# Recognition of ThiS by a helical minibinder

The binder covers a stretch of β-sheet on ThiS, a sulfur carrier protein from Pseudomonadota, together with the adjoining loops and a little helix. The surface combines small and nonpolar side chains with a scattering of charged ones.

Target sequence: MRIQVNGRPREVTATTLQALLRELGYDDQKVGTALNQEFVRDKDRDSTPLQEGDAVEIVTPRQGG

Starting binder, 86 residues: SREELVEALMEYIEKGAEEVRSPEDAEEFVEALKRKVKGDEELEAVADEALEEASKRAAGKSPEEFRKIFETLLLAYFELAESEEQ

Predicted structure:
């Protein structure tokens, strides 16, 4: 399945937003997510299906430098 | 409870950020949002940090892209702040 993650095309096998976070290695990091420009709460990610061509935004907290 | 406050703020953000089209609009929205958090300095800082980060990420992008970045960051930061209270 081809989707966009943070504006970059990516081939993934995940079928839900929560599974995507696991596949990308975010499952031990607190992040925010949006699907097709709509915010998806953490509690709703397991029930949010992904479709071919979806755009996912993964938001991490600002890290100081 | 703080959890109920954050839920209400997230709903407010989802509906209200639609009007945001510029950094100036975002500043006004954050000011209104800070009035709703009733002196919770942690949540006030969250709003300020989201605005700052959205301005950086959306530099040079369209007003619609700015709005979506701003809305997403606000919602994400408030959700993360709710989790930290645990």
């Amino acid at each position: 399945m081809r989707i966009q993650v943070n504006g970059r095309p990516r081939e993934v096998t995940a079928t839900t937003l929560q599974a995507l976070l696991r596949e990308l290695g975010y499952d031990d990091q607190k992040v925010g997510t949006a699907l097709n420009q709509e915010f998806v709460r953490d509690k709703d990610r397991d029930s949010t299906p992904l479709q071919e061509g979806d755009a996912v935004e993964i938001v991490t907290p600002r890290q100081g430098g | 409870s703080r959890e109920e406050l954050v839920e209400a703020l997230m709903e407010y953000i989802e509906k209200g950020a639609e009007e945001v089209r510029s950094p100036e609009d975002a500043e006004e929205f954050v000011e209104a949002l800070k009035r709703k958090v009733k002196g919770d300095e942690e949540l006030e800082a969250v709003a300020d940090e989201a605005l700052e980060e959205a301005s950086k990420r959306a530099a040079g992008k369209s007003p619609e892209e700015f709005r979506k970045i701003f809305e997403t960051l606000l919602l994400a930061y408030f959700e993360l702040a709710e989790s930290e209270e645990q």

The binder's fourth helix lies against target Ala34, Phe39, Val59 and Pro61, while its first and third helices reach target Arg41 and Arg62, respectively. Every structure here is predicted, and every binding outcome is inferred from those predictions without measurement. Each mutant is made from, and compared with, the best design so far, called the template.

## E11D

E11D is evaluated for its effect on binding, and the computed call is neutral. Binder Glu11, in the first helix, only grazes target Arg41, whereas the shorter aspartate forms a salt bridge with it. That arginine already pairs with binder Glu7, which may be why another acid adds little. The starting design remains the template.

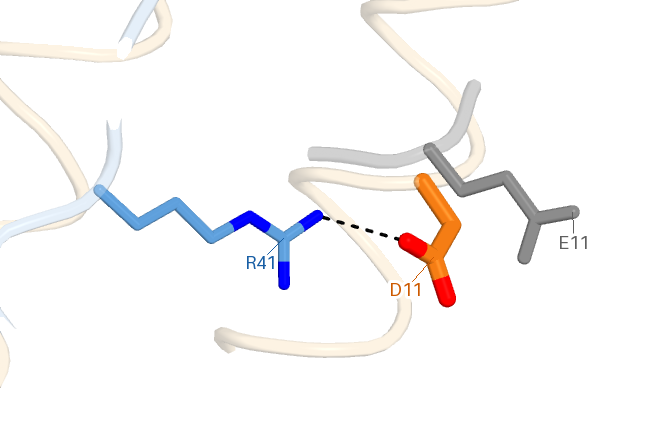
E11D beside target Arg41, with the old side chain in gray, the new one in orange and the target in blue. Here and below, any dashes link polar atoms that lie close in one sampled model; the discussion ignores those that don't recur across predictions.

## E79R and L80R

In the presence of E79R and L80R, predicted binding appears greatly diminished. In the template's fourth helix, Glu79 rests against target Phe39, Arg41 and Asp42, hydrogen-bonds to the Asp42 backbone and pairs with Arg45. Binder Leu80 meets target Lys30, Val31 and Pro61. The mutant cannot be placed reliably and is set aside. Positive charge near basic target residues is a likely cause, though the two changes cannot be separated.

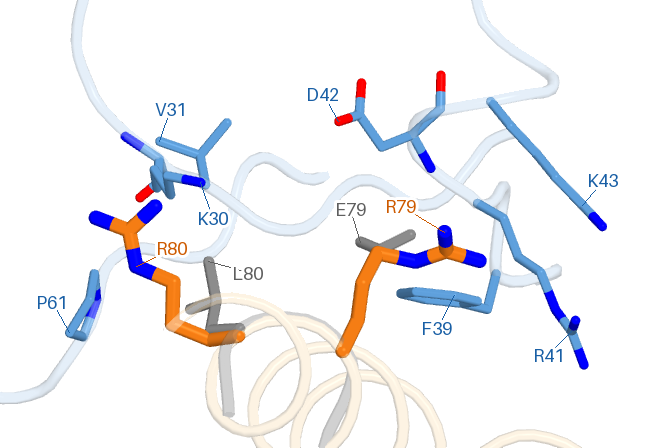
E79R and L80R laid onto the template's pose, near target Lys30, Val31, Phe39, Arg41, Asp42 and Pro61.

## E64A and E79H

Probably, E64A and E79H leave the modelled binder holding ThiS less tightly. No dependable arrangement of the complex emerges, and neither change is kept. Binder Glu64 has no steady contact to lose, so suspicion falls on position 79, where histidine lacks the negative charge that complements target Arg45.

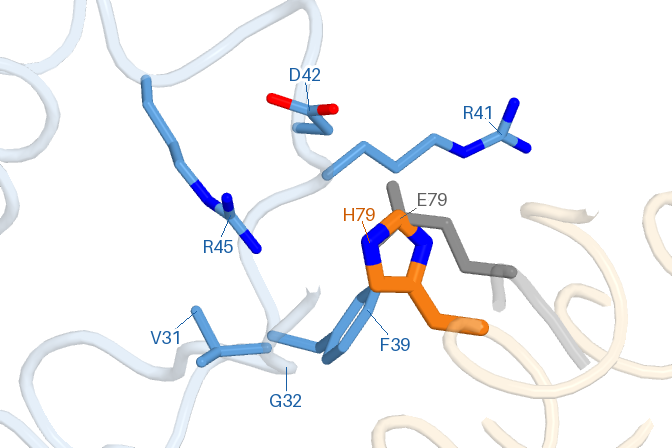
E79H among target Phe39, Arg41, Asp42 and Arg45.

## L75E

With L75E applied, binding is predicted to be reduced. Binder Leu75 lies against the ring of target Phe39, and with glutamate there the binder's placement becomes uncertain. A carboxylate is costly to remove from water and is presumably a poor partner for an aromatic face. Leucine stays.

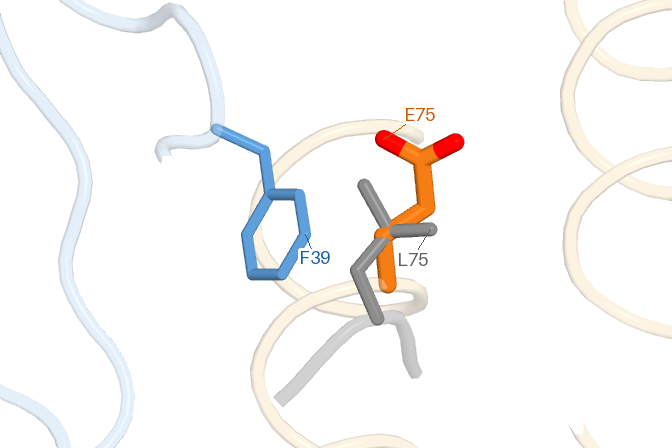
L75E next to target Phe39.

## E53V and E79N

For E53V with E79N, the computed call on binding is unfavorable. The changes remove the acids that pair binder Glu53 with target Arg62 and binder Glu79 with target Arg45. Asparagine can still hydrogen-bond, but it is shorter than glutamate and neutral. Either loss could explain why the mutant finds no well-defined position, and the template stands.

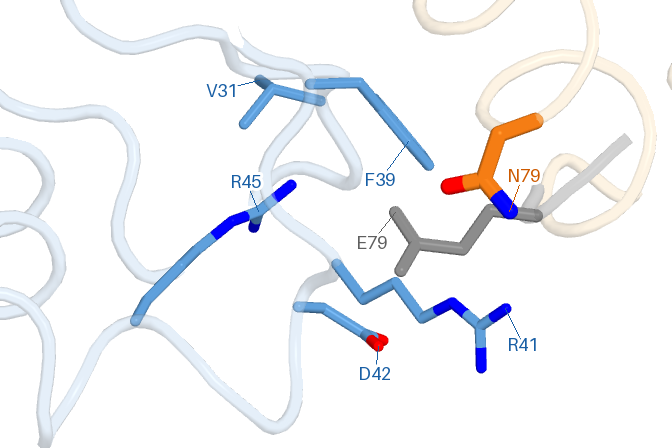
E79N with target Phe39, Arg41, Asp42 and Arg45.

## L80I

In the presence of L80I, modelled binding appears enhanced. Isoleucine touches the same target residues as leucine: Lys30, Val31 and Pro61. Elsewhere, binder Glu14 gains a salt bridge to target Arg41. The β-branched side chain may seat the helix differently, although the local contacts do not explain the gain. L80I enters the template.

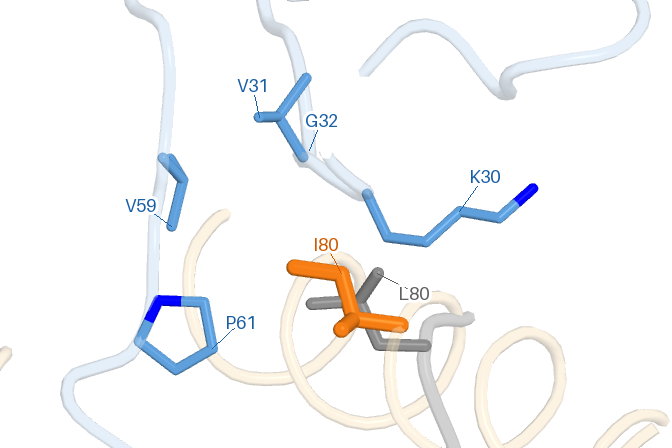
L80I against target Lys30, Val31 and Pro61.

## T72I and L73Y

T72I and L73Y probably leave the binder bound more tightly, according to the prediction. In the current template, Thr72 only brushes the target, whereas Ile72 settles against target Ala34 and Gln37. Binder Tyr73 keeps leucine's contact with target Val59 and adds a hydrogen bond to target Glu57.

Binder Arg57 also pairs with that glutamate, and binder Ala76 meets target Gly32, while binder Met10 leaves target Arg41. Fuller coverage of the sheet plausibly accounts for the gain, but neither change can be credited alone. Both are carried forward.

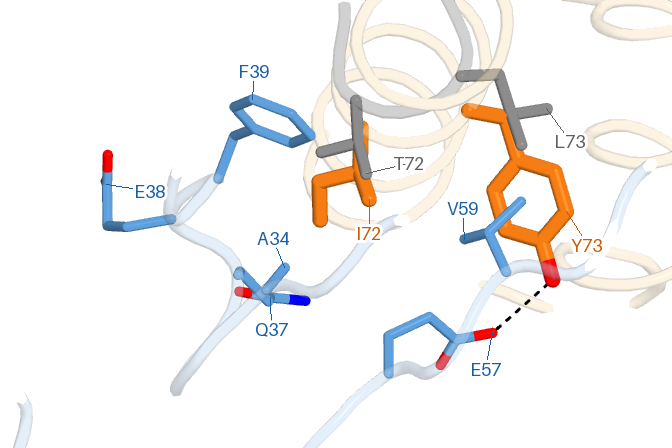
T72I and L73Y over target Ala34, Gln37, Glu57 and Val59.

## A76S

With A76S applied, binding is expected to be maintained. Binder Ala76 sits over target Gly32 and Val59, and serine retains only the valine contact. Serine seems small enough to fit, but its hydroxyl gains no partner on the target. The template keeps alanine.

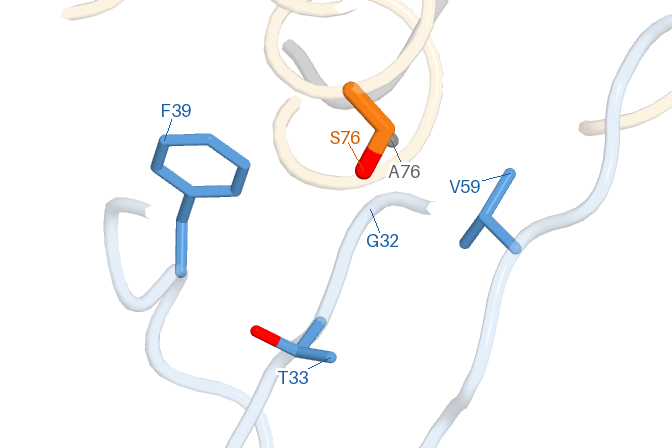
A76S facing target Gly32 and Val59.

## I72T and A76K

When I72T and A76K are evaluated together, the computed call is strongly unfavorable. The mutant has no reliable bound position and is dropped. Threonine replaces the isoleucine that meets target Ala34 and Gln37, but earlier templates accommodate it. The likelier difficulty is binder Lys76, long and charged where alanine fits closely against target Gly32 and Val59.

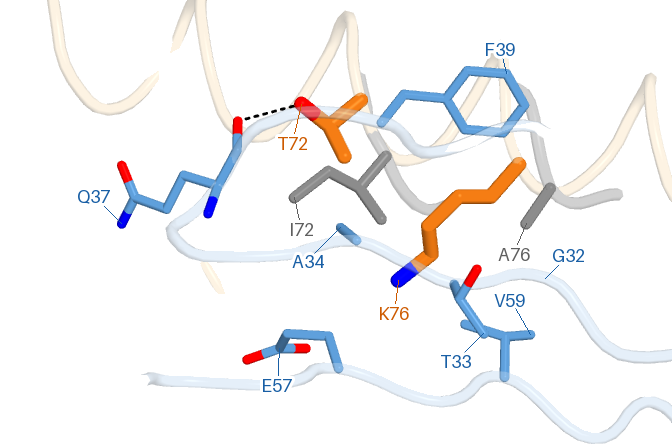
I72T and A76K near target Gly32, Ala34, Gln37 and Val59.

## R57A

In the presence of R57A, predicted binding appears unaffected. Shortening binder Arg57, in the third helix, removes its salt bridge to target Glu57. The hydrogen bond from binder Tyr73 and the contact of binder Ala76 with target Gly32 also disappear, while binder Met10 returns to target Arg41. The polar links to target Glu57 thus seem dispensable in this setting. The template is unchanged.

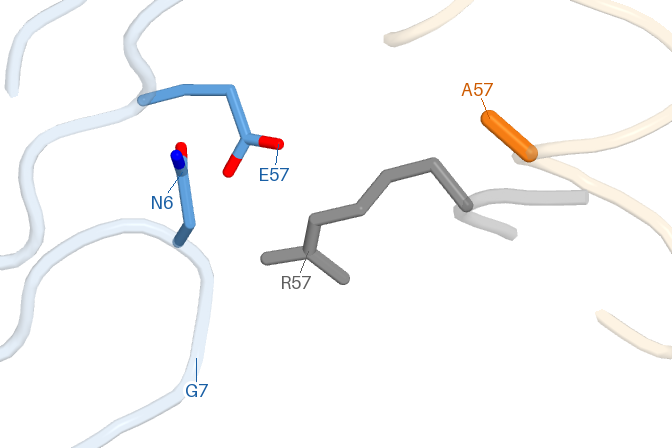
R57A opposite target Asn6, Gly7 and Glu57.

## E7Q

Probably, E7Q leaves the modelled binder attached about as tightly as before. Binder Glu7 forms a salt bridge with target Arg41, which the neutral glutamine merely skims. Ion pairs often yield little net energy because water solvates the separate charges well, and that may apply here. Glu7 is retained.

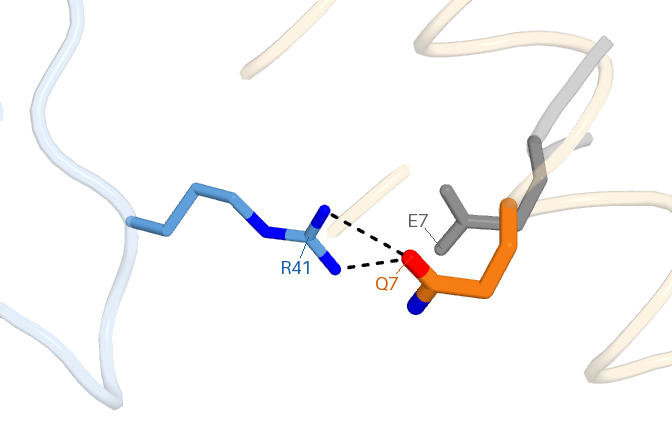
E7Q beside target Arg41.

## E14Q and Y77V

With E14Q and Y77V applied, computed binding is reduced. Binder Glu14 has only a glancing contact with target Arg41 in this template, and glutamine has no steady one. Binder Tyr77 covers target Val59 and Pro61, which the shorter valine fails to reach. Lost nonpolar packing is the more plausible cause, and neither change is adopted.

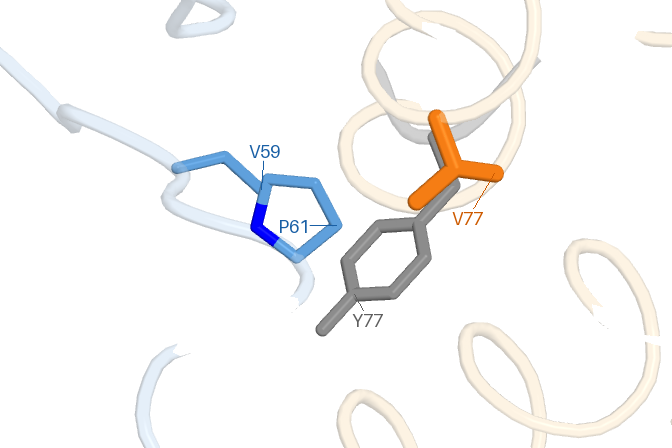
Y77V with target Val59 and Pro61.

## R57F and A76F

The predicted effect of R57F and A76F on binding is strongly unfavorable. Binder Phe57 gives up the salt bridge to target Glu57, a loss tolerated in R57A. Binder Phe76 extends beyond alanine's partners to target Val31, Thr60 and Pro61, but its neighbors suffer: Tyr73 loses its hydrogen bond, Tyr77 leaves target Val59, and Ile80 leaves target Val31. The ring at 76 may prop the helix off the sheet, gaining contacts at the expense of the overall fit. The pair is discarded.

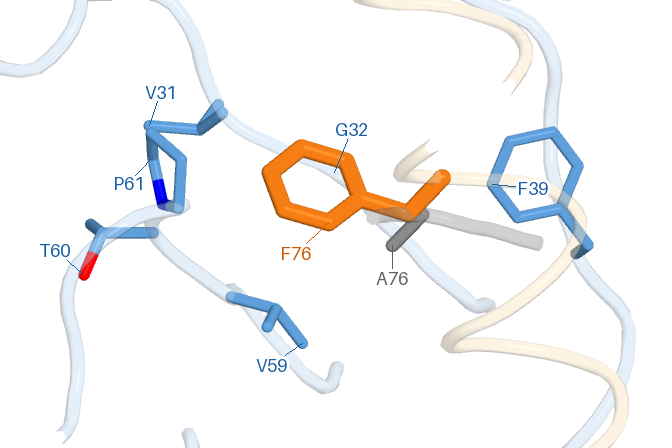
A76F among target Val31, Gly32, Val59, Thr60 and Pro61.

## K68R

In the presence of K68R, modelled binding appears essentially unchanged. Both side chains lie against target Gln37, but arginine lacks lysine's salt bridge to target Glu38, and binder Ala76 slips from target Gly32. This ion pair also seems to contribute little. Lysine remains in the template.

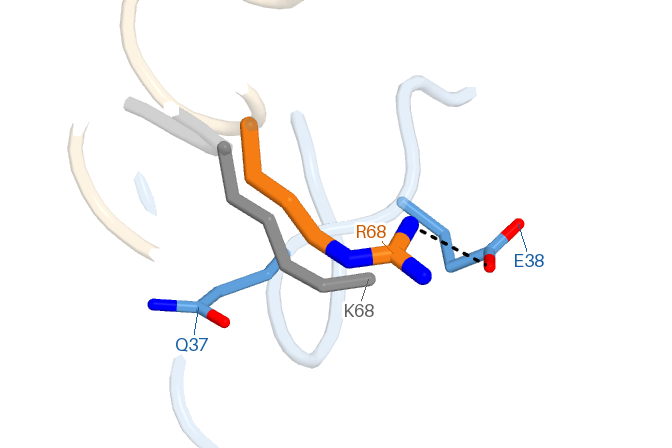
K68R alongside target Gln37 and Glu38.

## V6I

V6I probably leaves the binder holding ThiS more tightly in the model. Neither valine nor isoleucine at this first-helix position makes steady contact with the target, but nearby binder Met10 regains its packing against target Arg41. The extra carbon may adjust how the binder's helices fit together, an indirect effect that the contacts cannot establish. V6I joins the template.

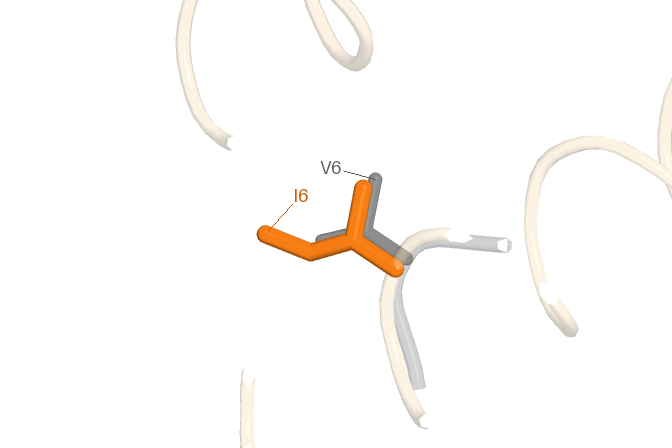
V6I in the binder, with no target residue near enough to draw.

## Y77L and S83L

With Y77L and S83L applied, binding is predicted to be enhanced. Binder Leu77 preserves the contacts with target Val59 and Pro61 that valine fails to make, suggesting that reach matters more than aromaticity. Binder Leu83 keeps serine's contact with target Lys30 and extends to target Asp42. In the binder's third helix, Glu49 now lies against target Arg62 and Glu52 forms a salt bridge with it. Both changes are kept, with their separate contributions unknown.

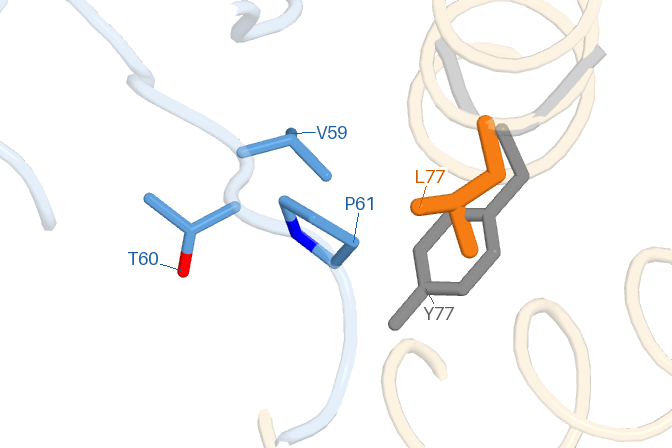
Y77L against target Val59, Thr60 and Pro61.

## I69R and A76S

I69R and A76S are evaluated together, and the computed call is strongly unfavorable. Binder Ile69 has no steady target contact, whereas Arg69 pairs with target Glu57. That glutamate loses its hydrogen bond with binder Tyr73 and its packing with binder Arg57, and the bridge from binder Glu52 to target Arg62 breaks. Binder Ser76 again touches target Val59 but not Gly32.

Because A76S alone is neutral in an earlier template, the arginine or the combination is probably responsible. The lost polar contacts are an incomplete explanation, since similar losses are tolerated in R57A. Neither change is kept.

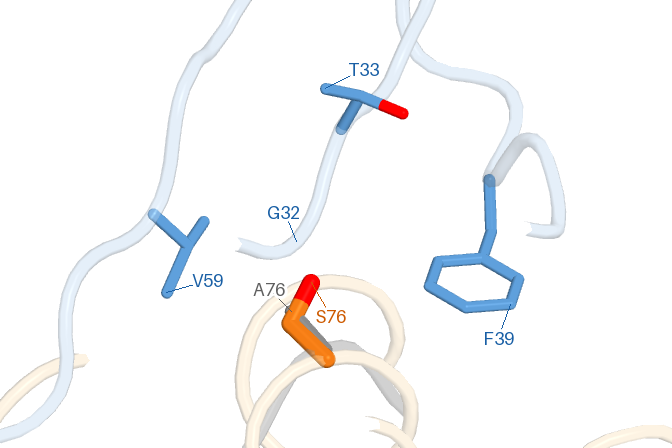
A76S near target Gly32, Thr33, Phe39 and Val59.

## The resulting design

The best design is the Y77L and S83L mutant, which also carries V6I, T72I, L73Y and L80I. Its predicted binding is far better than that of the starting design, and its interface is modelled with confidence.

Final sequence: SREELIEALMEYIEKGAEEVRSPEDAEEFVEALKRKVKGDEELEAVADEALEEASKRAAGKSPEEFRKIFEIYLLALFEIAELEEQ

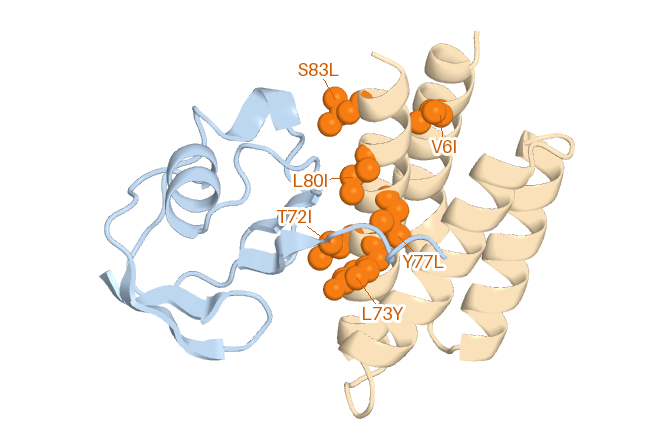
The final complex, with ThiS in pale blue, the binder in pale orange and side chains that differ from the start as orange spheres.

## What ThiS asks of a binder

The predictions favor a largely nonpolar face on the binder's fourth helix: Ile72 on target Ala34 and Gln37, Tyr73 on target Val59, Leu75 on target Phe39, Ile80 on target Lys30, Val31 and Pro61, and Leu83 on target Lys30 and Asp42. Binder position 77 appears to need enough length to reach target Val59 and Pro61, while position 76, over target Gly32, is best kept small.

Among the charges, the predictions favor binder Glu79, which engages both target Arg45 and the backbone of target Asp42. Every mutant lacking it fares worse, although each carries a second change. The salt bridges from binder positions 7, 57 and 68 seem individually expendable, whereas Ile6 helps without steady contact.

The changes to avoid, on these predictions, are bulk at binder position 76, an acid at 75, a short side chain at 77 and loss of the acid at 79. Arginine at 69 or 80 is also suspect, though each appears only alongside another change.